Fitting a helical minibinder to a thioesterase domain

The chosen site on this thioesterase domain-containing protein poses a problem of mixed chemistry. Its strands offer isoleucine, valine and leucine side chains, which tend to be buried, while histidines, an aspartate and several arginines lie close by. A binder has to cover the greasy surface without stranding the polar groups beside it.

Target sequence: MTSTTTELPVLDYLRAVVAGTATPDQSCRFRYPTAISRTLGIRLVAVDHGTATVEIDADAAVHGNQQGTVHGGLLAELADAAIGTAHSTVVAPDESFTSIDLRAVYLRPVWRETLRAVARPVHSGRTITHYHCEVVRADGTPVALVTSVVTTLRGERAAGR

Starting binder, 92 residues: SNGLTSAEREEEKQQTDIQLFKYVVSELAAIINAYAGGGLTRGELKLIIAVLEAILEEAEESDARLPDANLREIIAVSRDLIARARAQLARV

Every structure and binding outcome here is computed, and none has been measured.

The binder meets the target with two helices. Helix 1 lies across the target's His123, Ile128, Ile100 and Asp101, while helix 2 runs past Arg161, Arg157 and Arg126. Residues numbered 98 or higher belong to the target, and lower numbers to the binder. Each mutant is built from, and compared with, the best design so far, called the reference.

Would E58W/E61Q tighten or loosen the grip on the target? Prediction: loosen it greatly. In the starting binder, Glu58 rests against the target's Arg126 and hydrogen-bonds to Thr127, including its backbone, while Glu61 forms a salt bridge with Arg126. The mutant has no reliable modelled placement, so its contacts are unknown. Removing two acids beside an arginine and adding a bulky ring plausibly spoils the fit to this loop.

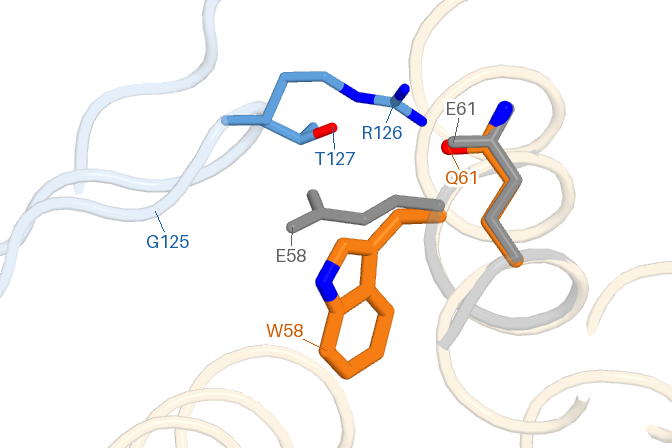
E58W/E61Q, overlaid on the earlier design's pose near Arg126 and Thr127, with old side chains gray, new ones orange and target residues blue. Throughout, dashed lines are the polar contacts of just the one model drawn; the description keeps to bonds found in a majority of the models.

How is A54E/E58D expected to bind relative to the reference? Prediction: likely better. Ala54 only grazes the target, whereas Glu54 lies against Leu153, forms salt bridges with Arg154 and Arg157, and hydrogen-bonds to the backbone of Arg154. The shorter Asp58 keeps the hydrogen bonds to Thr127, and the binder's Glu57 gains a salt bridge with Arg126. An acid reaching two arginines is an attractive explanation, though neither replacement is tested alone. This mutant becomes the reference.

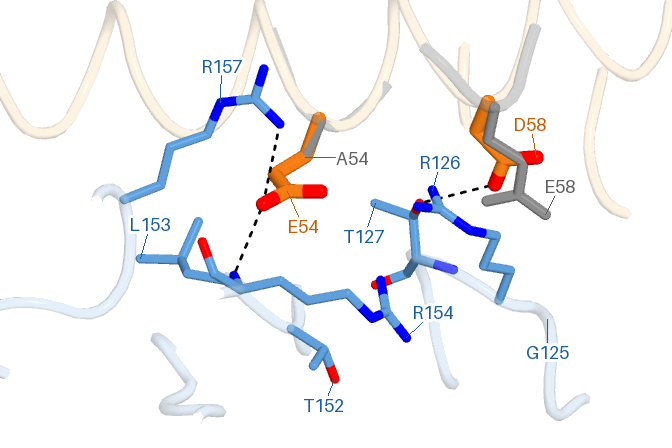
A54E/E58D among the target's Arg126, Thr127, Leu153, Arg154 and Arg157.

Would E11R/T16I compromise the binder's hold? Prediction: unlikely; the hold probably stays the same. Position 11 makes no lasting contact with either charge, and Ile16 leans on the target's His123 just as Thr16 does. That contact apparently has little need of the threonine hydroxyl. Neither replacement is kept.

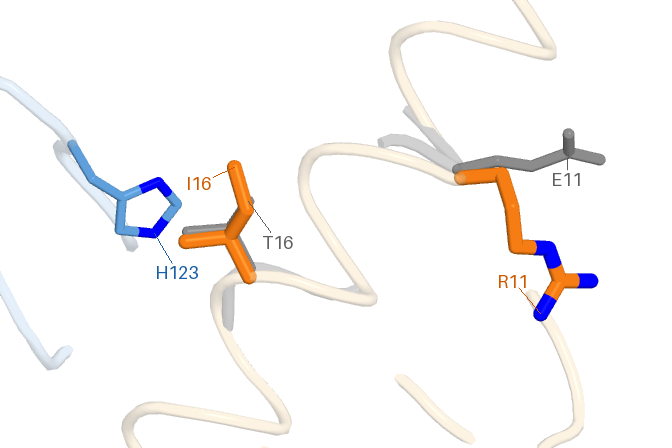
T16I and E11R, shown with the target's His123.

Would K13N/V77A strengthen or weaken the grip? Prediction: probably neither. Lys13 only brushes the target's His123, Ser124 and Gly125 in this reference, and Asn13 brushes His123 alone. Position 77, on helix 3, has no stable contact before or after. There seems to be little to lose at either position, and the reference stands.

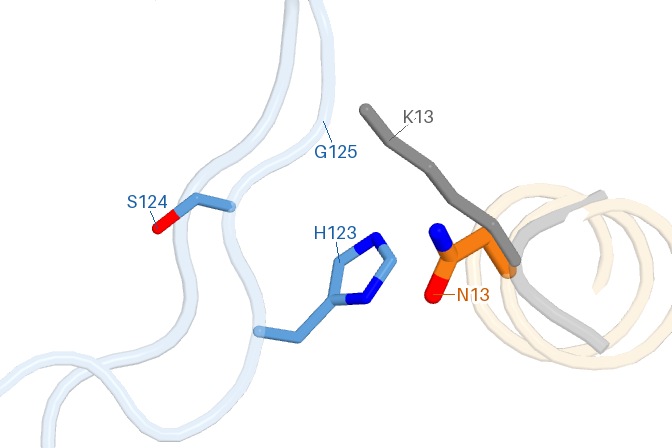
K13N beside the target's His123, Ser124 and Gly125.

What is the expected effect of A50W/D58W on binding? Prediction: likely severe impairment. The small Ala50 sits against the target's Arg157, and Asp58 supplies the hydrogen bonds to Thr127. With tryptophans in their place, no dependable complex emerges. Crowding at either position could be responsible. This also repeats the result seen earlier with Trp58, although that residue has company both times.

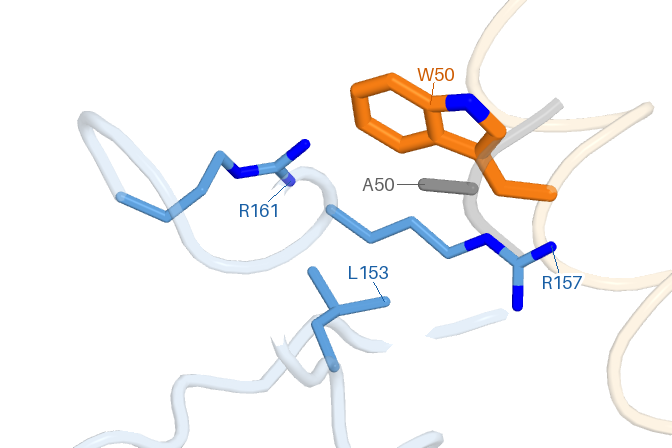
A50W near the target's Leu153, Arg157 and Arg161.

Is Y23E/V24A likely to undermine the hold? Prediction: yes, it probably weakens. Tyr23 hydrogen-bonds to the target's Asp101 and lies against both Asp101 and Val149. Glu23 keeps none of this, and a carboxylate cannot normally donate a hydrogen bond to another acid. Ala24 still meets Ile100 but loses the contact that Val24 makes with Ile128, so less nonpolar surface is probably covered.

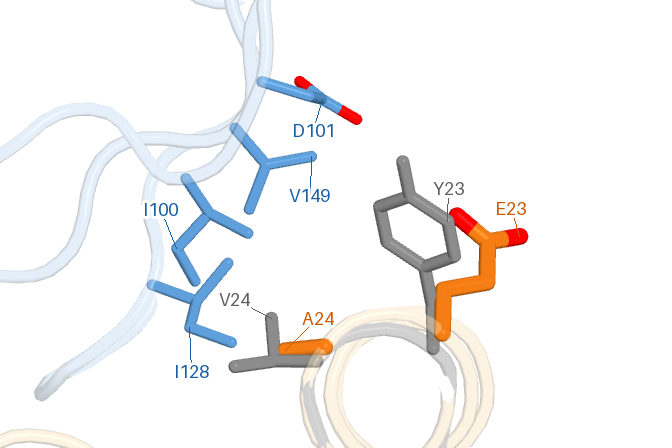
Y23E/V24A facing the target's Ile100, Asp101, Ile128 and Val149.

Would E53W/E54S make the grip tighter or looser? Prediction: looser. Trp53 still touches the target's Arg157 but cannot form the salt bridge that Glu53 does. Ser54 retains only a backbone hydrogen bond to Arg154, giving up the packing and salt bridges of Glu54. The pair suggests that an aromatic ring and a small polar group are poor substitutes for negative charge here.

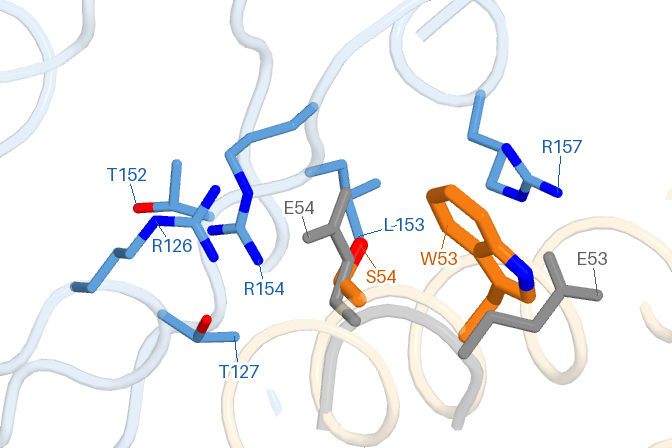
E53W/E54S near the target's Leu153, Arg154 and Arg157.

How should E12R/K13N/T16I/E61D compare with the reference? Prediction: likely improved binding. Glu61 has no lasting contact in this reference, but the shorter Asp61 forms a salt bridge with the target's Arg126. Position 12 stays out of the interface, Asn13 skims His123, and Ile16 rests on it as threonine does. K13N and T16I have each appeared in a mutant with little predicted effect, which points toward E61D without isolating it. All four replacements carry forward into the new reference.

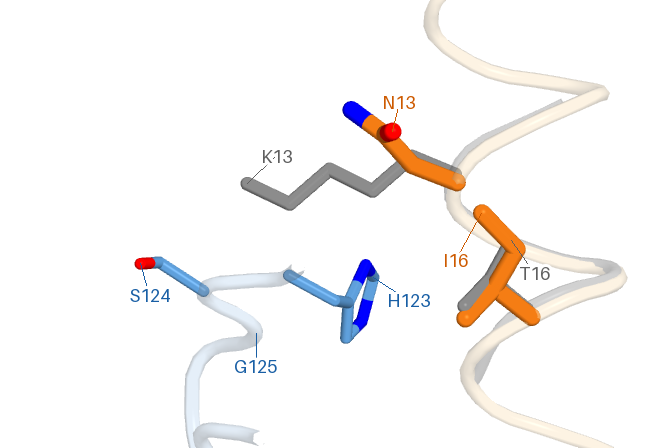
K13N and T16I beside the target's His123, Ser124 and Gly125.

Would F21L/Y23L/L47G/E53W put the hold at risk? Prediction: yes, badly. Leu21 hardly reaches the target's Ile128, which Phe21 covers, and Leu23 loses the tyrosine's hydrogen bond and close fit at Asp101 and Val149. Gly47 gives up the contact of Leu47 with Arg161, and Trp53 loses the salt bridge to Arg157. The binder's Glu27 also ends up near the like-charged Asp101. With losses on both helices, no single replacement can be blamed.

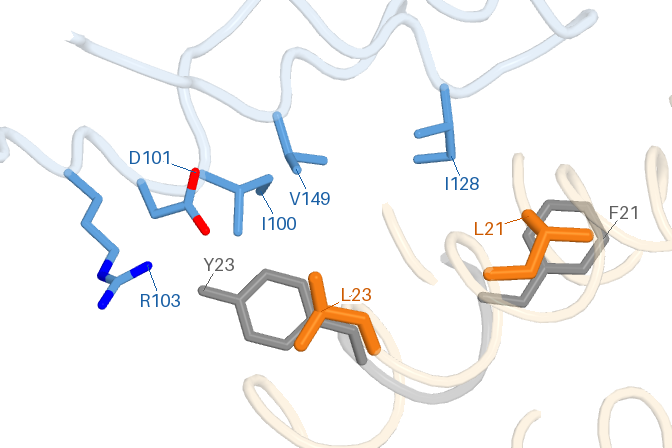
F21L and Y23L opposite the target's Ile100, Asp101, Ile128 and Val149.

Would D17N/F21M/V24A/L47W firm up or relax the grip? Prediction: relax it sharply. Asn17 preserves the hydrogen bond to the target's His123, and Met21 still meets Ile128. Ala24, however, has only a faint touch on Ile100 and Ile128. Trp47 leaves Arg161 to lie against Thr98 and hydrogen-bond to it, while the binder's Glu27 settles against Ile100. These new contacts apparently fail to make up for what is lost.

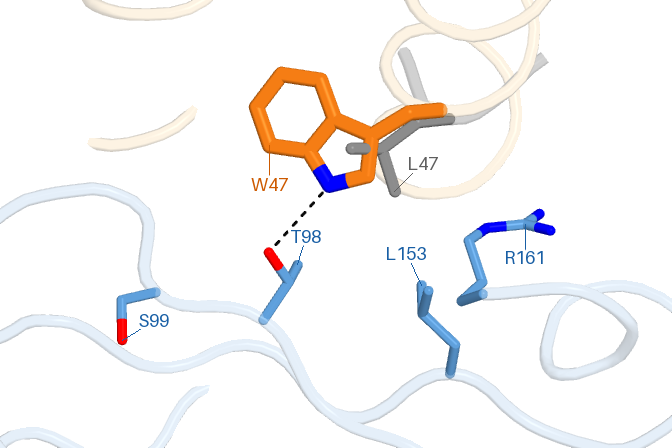
L47W among the target's Thr98, Ser99, Leu153 and Arg161.

What binding outcome is expected for F21D/L47I? Prediction: likely far weaker than the reference. Ile47 keeps the contact with the target's Arg161, but Asp21 scarcely touches Ile128, where a short, charged side chain is a poor match. On helix 2, Asp58 loses its hydrogen bonds to Thr127 and Asp61 its salt bridge with Arg126. Losing the ring of Phe21 may therefore unsettle the binder well beyond the immediate contact.

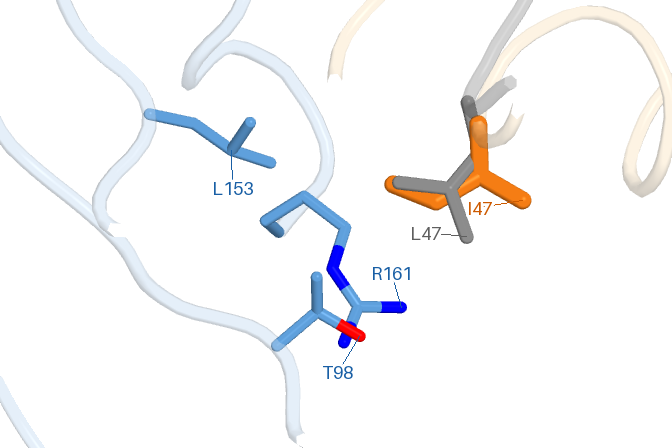
L47I near the target's Thr98, Leu153 and Arg161.

Would V51F/E57P compromise the hold? Prediction: yes, probably severely. Val51 touches the target's Thr151, and the larger Phe51 reaches Thr98, Ile100 and Leu153 as well. Pro57, meanwhile, loses the salt bridge between Glu57 and Arg157. Proline lacks the backbone NH that a helix needs, so it may also distort helix 2. Whether the phenylalanine helps or crowds the interface cannot be told from this pair.

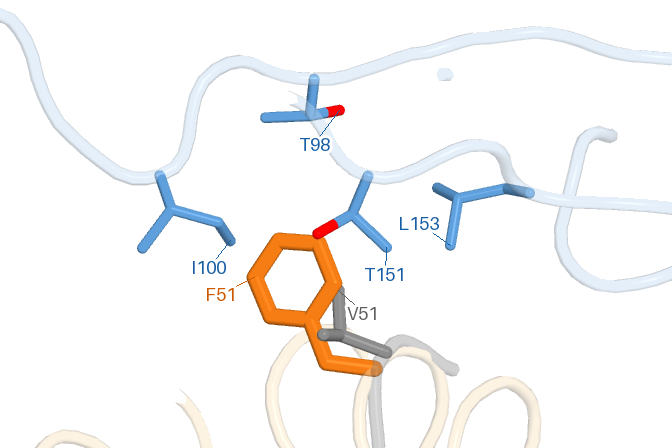
V51F among the target's Thr98, Ile100, Thr151 and Leu153.

Would I16S/F21Y/L47F/A50L tighten or loosen the grip? Prediction: loosen it greatly. Each position keeps its target partner: Ser16 meets His123, Tyr21 meets Ile128, Leu50 meets Arg157, and Phe47 meets Arg161 while adding Thr98. The binder's Val51 does lose Thr151, perhaps because bulkier neighbors hold helix 2 away. The contacts alone do not explain so large a predicted drop.

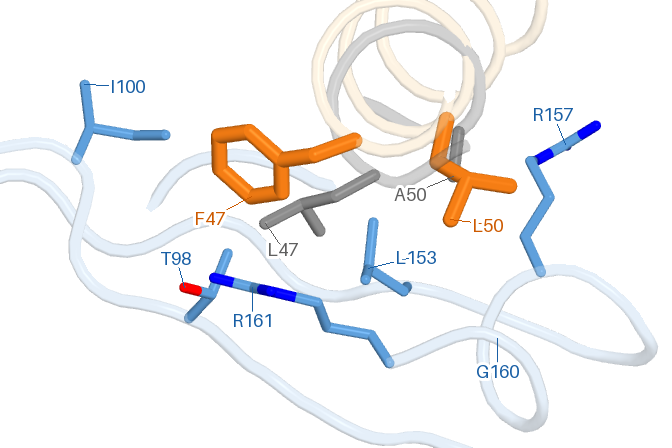
L47F and A50L near the target's Thr98, Leu153, Arg157 and Arg161.

How is N13A/L20M/Y23V/I55V expected to fare against the reference? Prediction: binding is likely impaired. Positions 13 and 55 make only glancing contacts before and after. Met20 keeps the target's Ile128 but trades His123 for His130. Val23 cannot hydrogen-bond to Asp101 and hardly reaches Val149, and the binder's Glu27 comes against Ile100, close to the negative Asp101. Loss of the tyrosine is again a plausible cause.

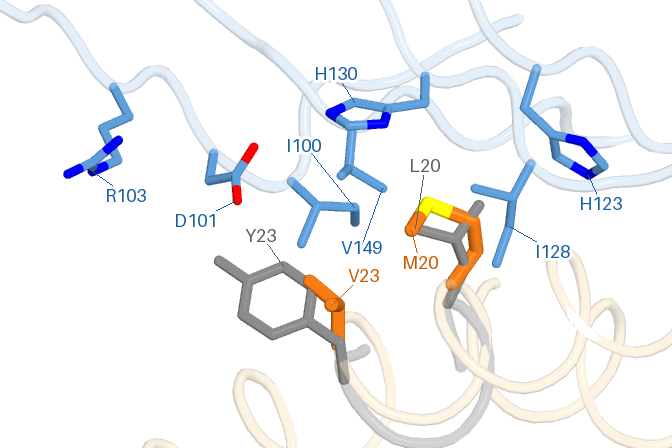
L20M and Y23V facing the target's Asp101, His123, Ile128, His130 and Val149.

Is N13V/Y23A/L47I/E53V likely to erode the hold? Prediction: yes, by a wide margin. Val13 remains peripheral, and Ile47 still meets the target's Arg161. Ala23 loses all the contacts of Tyr23, while Val53 touches Arg157 with no charge to pair with it. The binder's Val51 picks up Ile100, but that seems small compensation for losing a polar anchor on each helix.

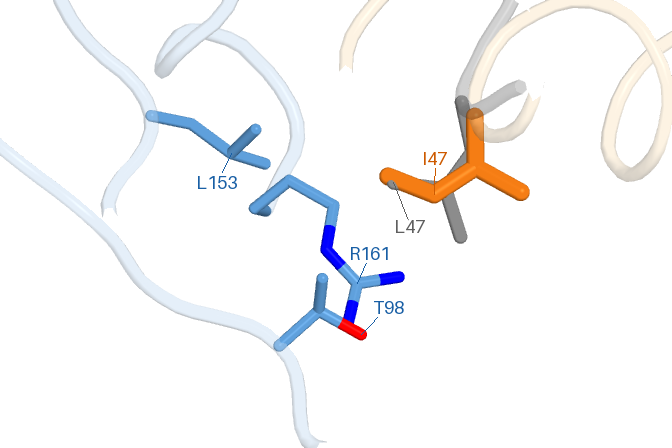
L47I beside the target's Thr98, Leu153 and Arg161.

Would D17N/L47F/A50S/E54K strengthen or weaken the grip? Prediction: weaken it drastically. Lys54 abandons the target's Leu153, Arg154 and Arg157 for Thr127, as might be expected of a positive charge placed among arginines. Ser50 loses Arg157, and Phe47 shifts from Arg161 to Thr98, Leu153 and Arg157. Asn17 keeps its hydrogen bond to His123, but the unchanged Glu53 and Val51 lose Arg157 and Thr151 respectively, suggesting wider disruption along helix 2.

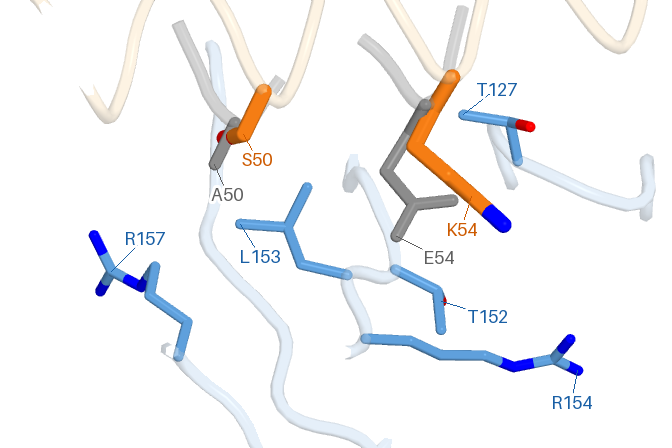
A50S and E54K near the target's Thr127, Leu153, Arg154 and Arg157.

What is I55Q/E57A expected to do to binding? Prediction: likely impair it heavily. Ala57 cannot keep the salt bridge to the target's Arg157. Gln55, like Ile55, only skims Thr127 and Ile128, yet the binder's Val24 loses Ile128 and Glu54 gains a contact with Thr127. Ile55 may help brace the two helices, a role that a polar glutamine would fill poorly, though the lost charge could matter as much.

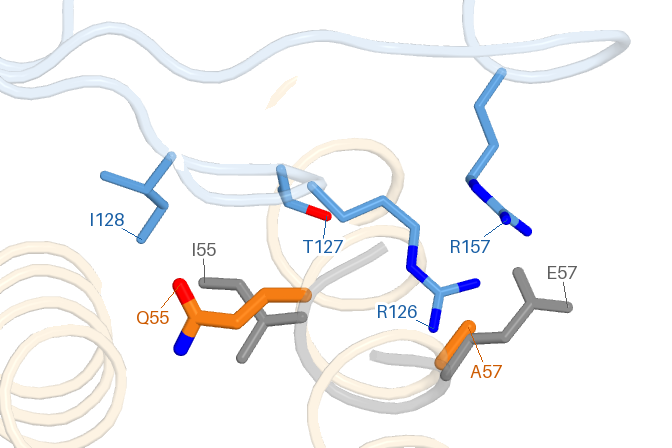
I55Q/E57A near the target's Arg126, Thr127, Ile128 and Arg157.

Would L47M/A50H/E53D/I55K compromise the hold? Prediction: yes, very substantially. In the reference, Leu47 meets the target's Arg161, Ala50 and Glu53 meet Arg157, and Ile55 lies at the edge of Ile128. The mutant cannot be placed on the target with any certainty. A bulkier residue at 50, a shorter acid at 53 and a positive charge at 55 could each contribute.

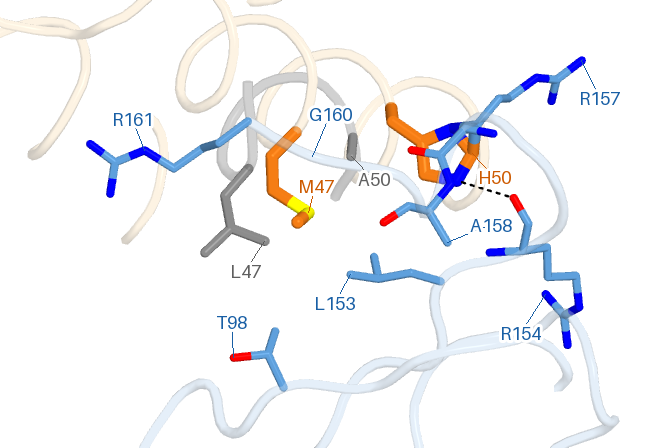
L47M and A50H near the target's Thr98, Leu153, Arg157 and Arg161.

The best design overall combines A54E/E58D with E12R/K13N/T16I/E61D. It is predicted to bind far better than the starting binder, and its interface is modelled with confidence.

Final binder: SNGLTSAEREERNQQIDIQLFKYVVSELAAIINAYAGGGLTRGELKLIIAVLEEILEDAEDSDARLPDANLREIIAVSRDLIARARAQLARV

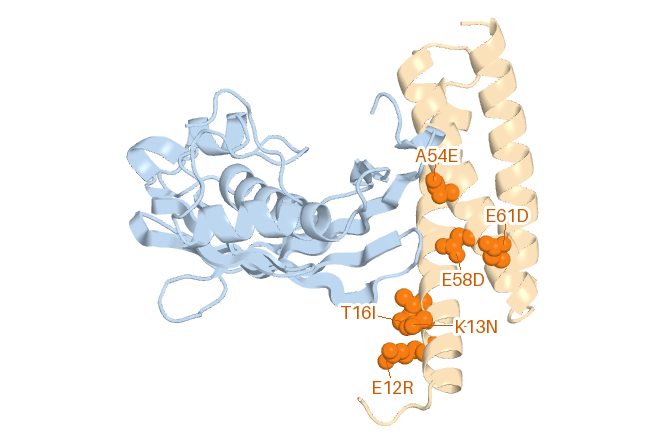
The whole final complex, with the target pale blue, the binder pale orange and side chains that differ from the start as orange spheres.

The predictions favor a binder that divides the work between its helices, though the evidence for any one position comes from combined replacements. On helix 1, they favor nonpolar Leu20, Phe21 and Val24 over the target's Ile128 and Ile100, with Tyr23 both covering Val149 and hydrogen-bonding to Asp101. Asp17 supplies a hydrogen bond to His123, and positions 11 to 13 and 16 appear more forgiving.

On helix 2, they favor a row of acids: Glu53, Glu54 and Glu57 around the target's Arg157, with Glu54 also reaching Arg154, then the shorter Asp58 at Thr127 and Asp61 at Arg126. Beside these belong a small Ala50 and the aliphatic Leu47, Val51 and Ile55. The changes to avoid, on these predictions, are shrinking the side chains at 21, 23 and 24, removing or reversing the negative charges on helix 2, adding bulk at 47, 50 or 58, and putting proline inside that helix.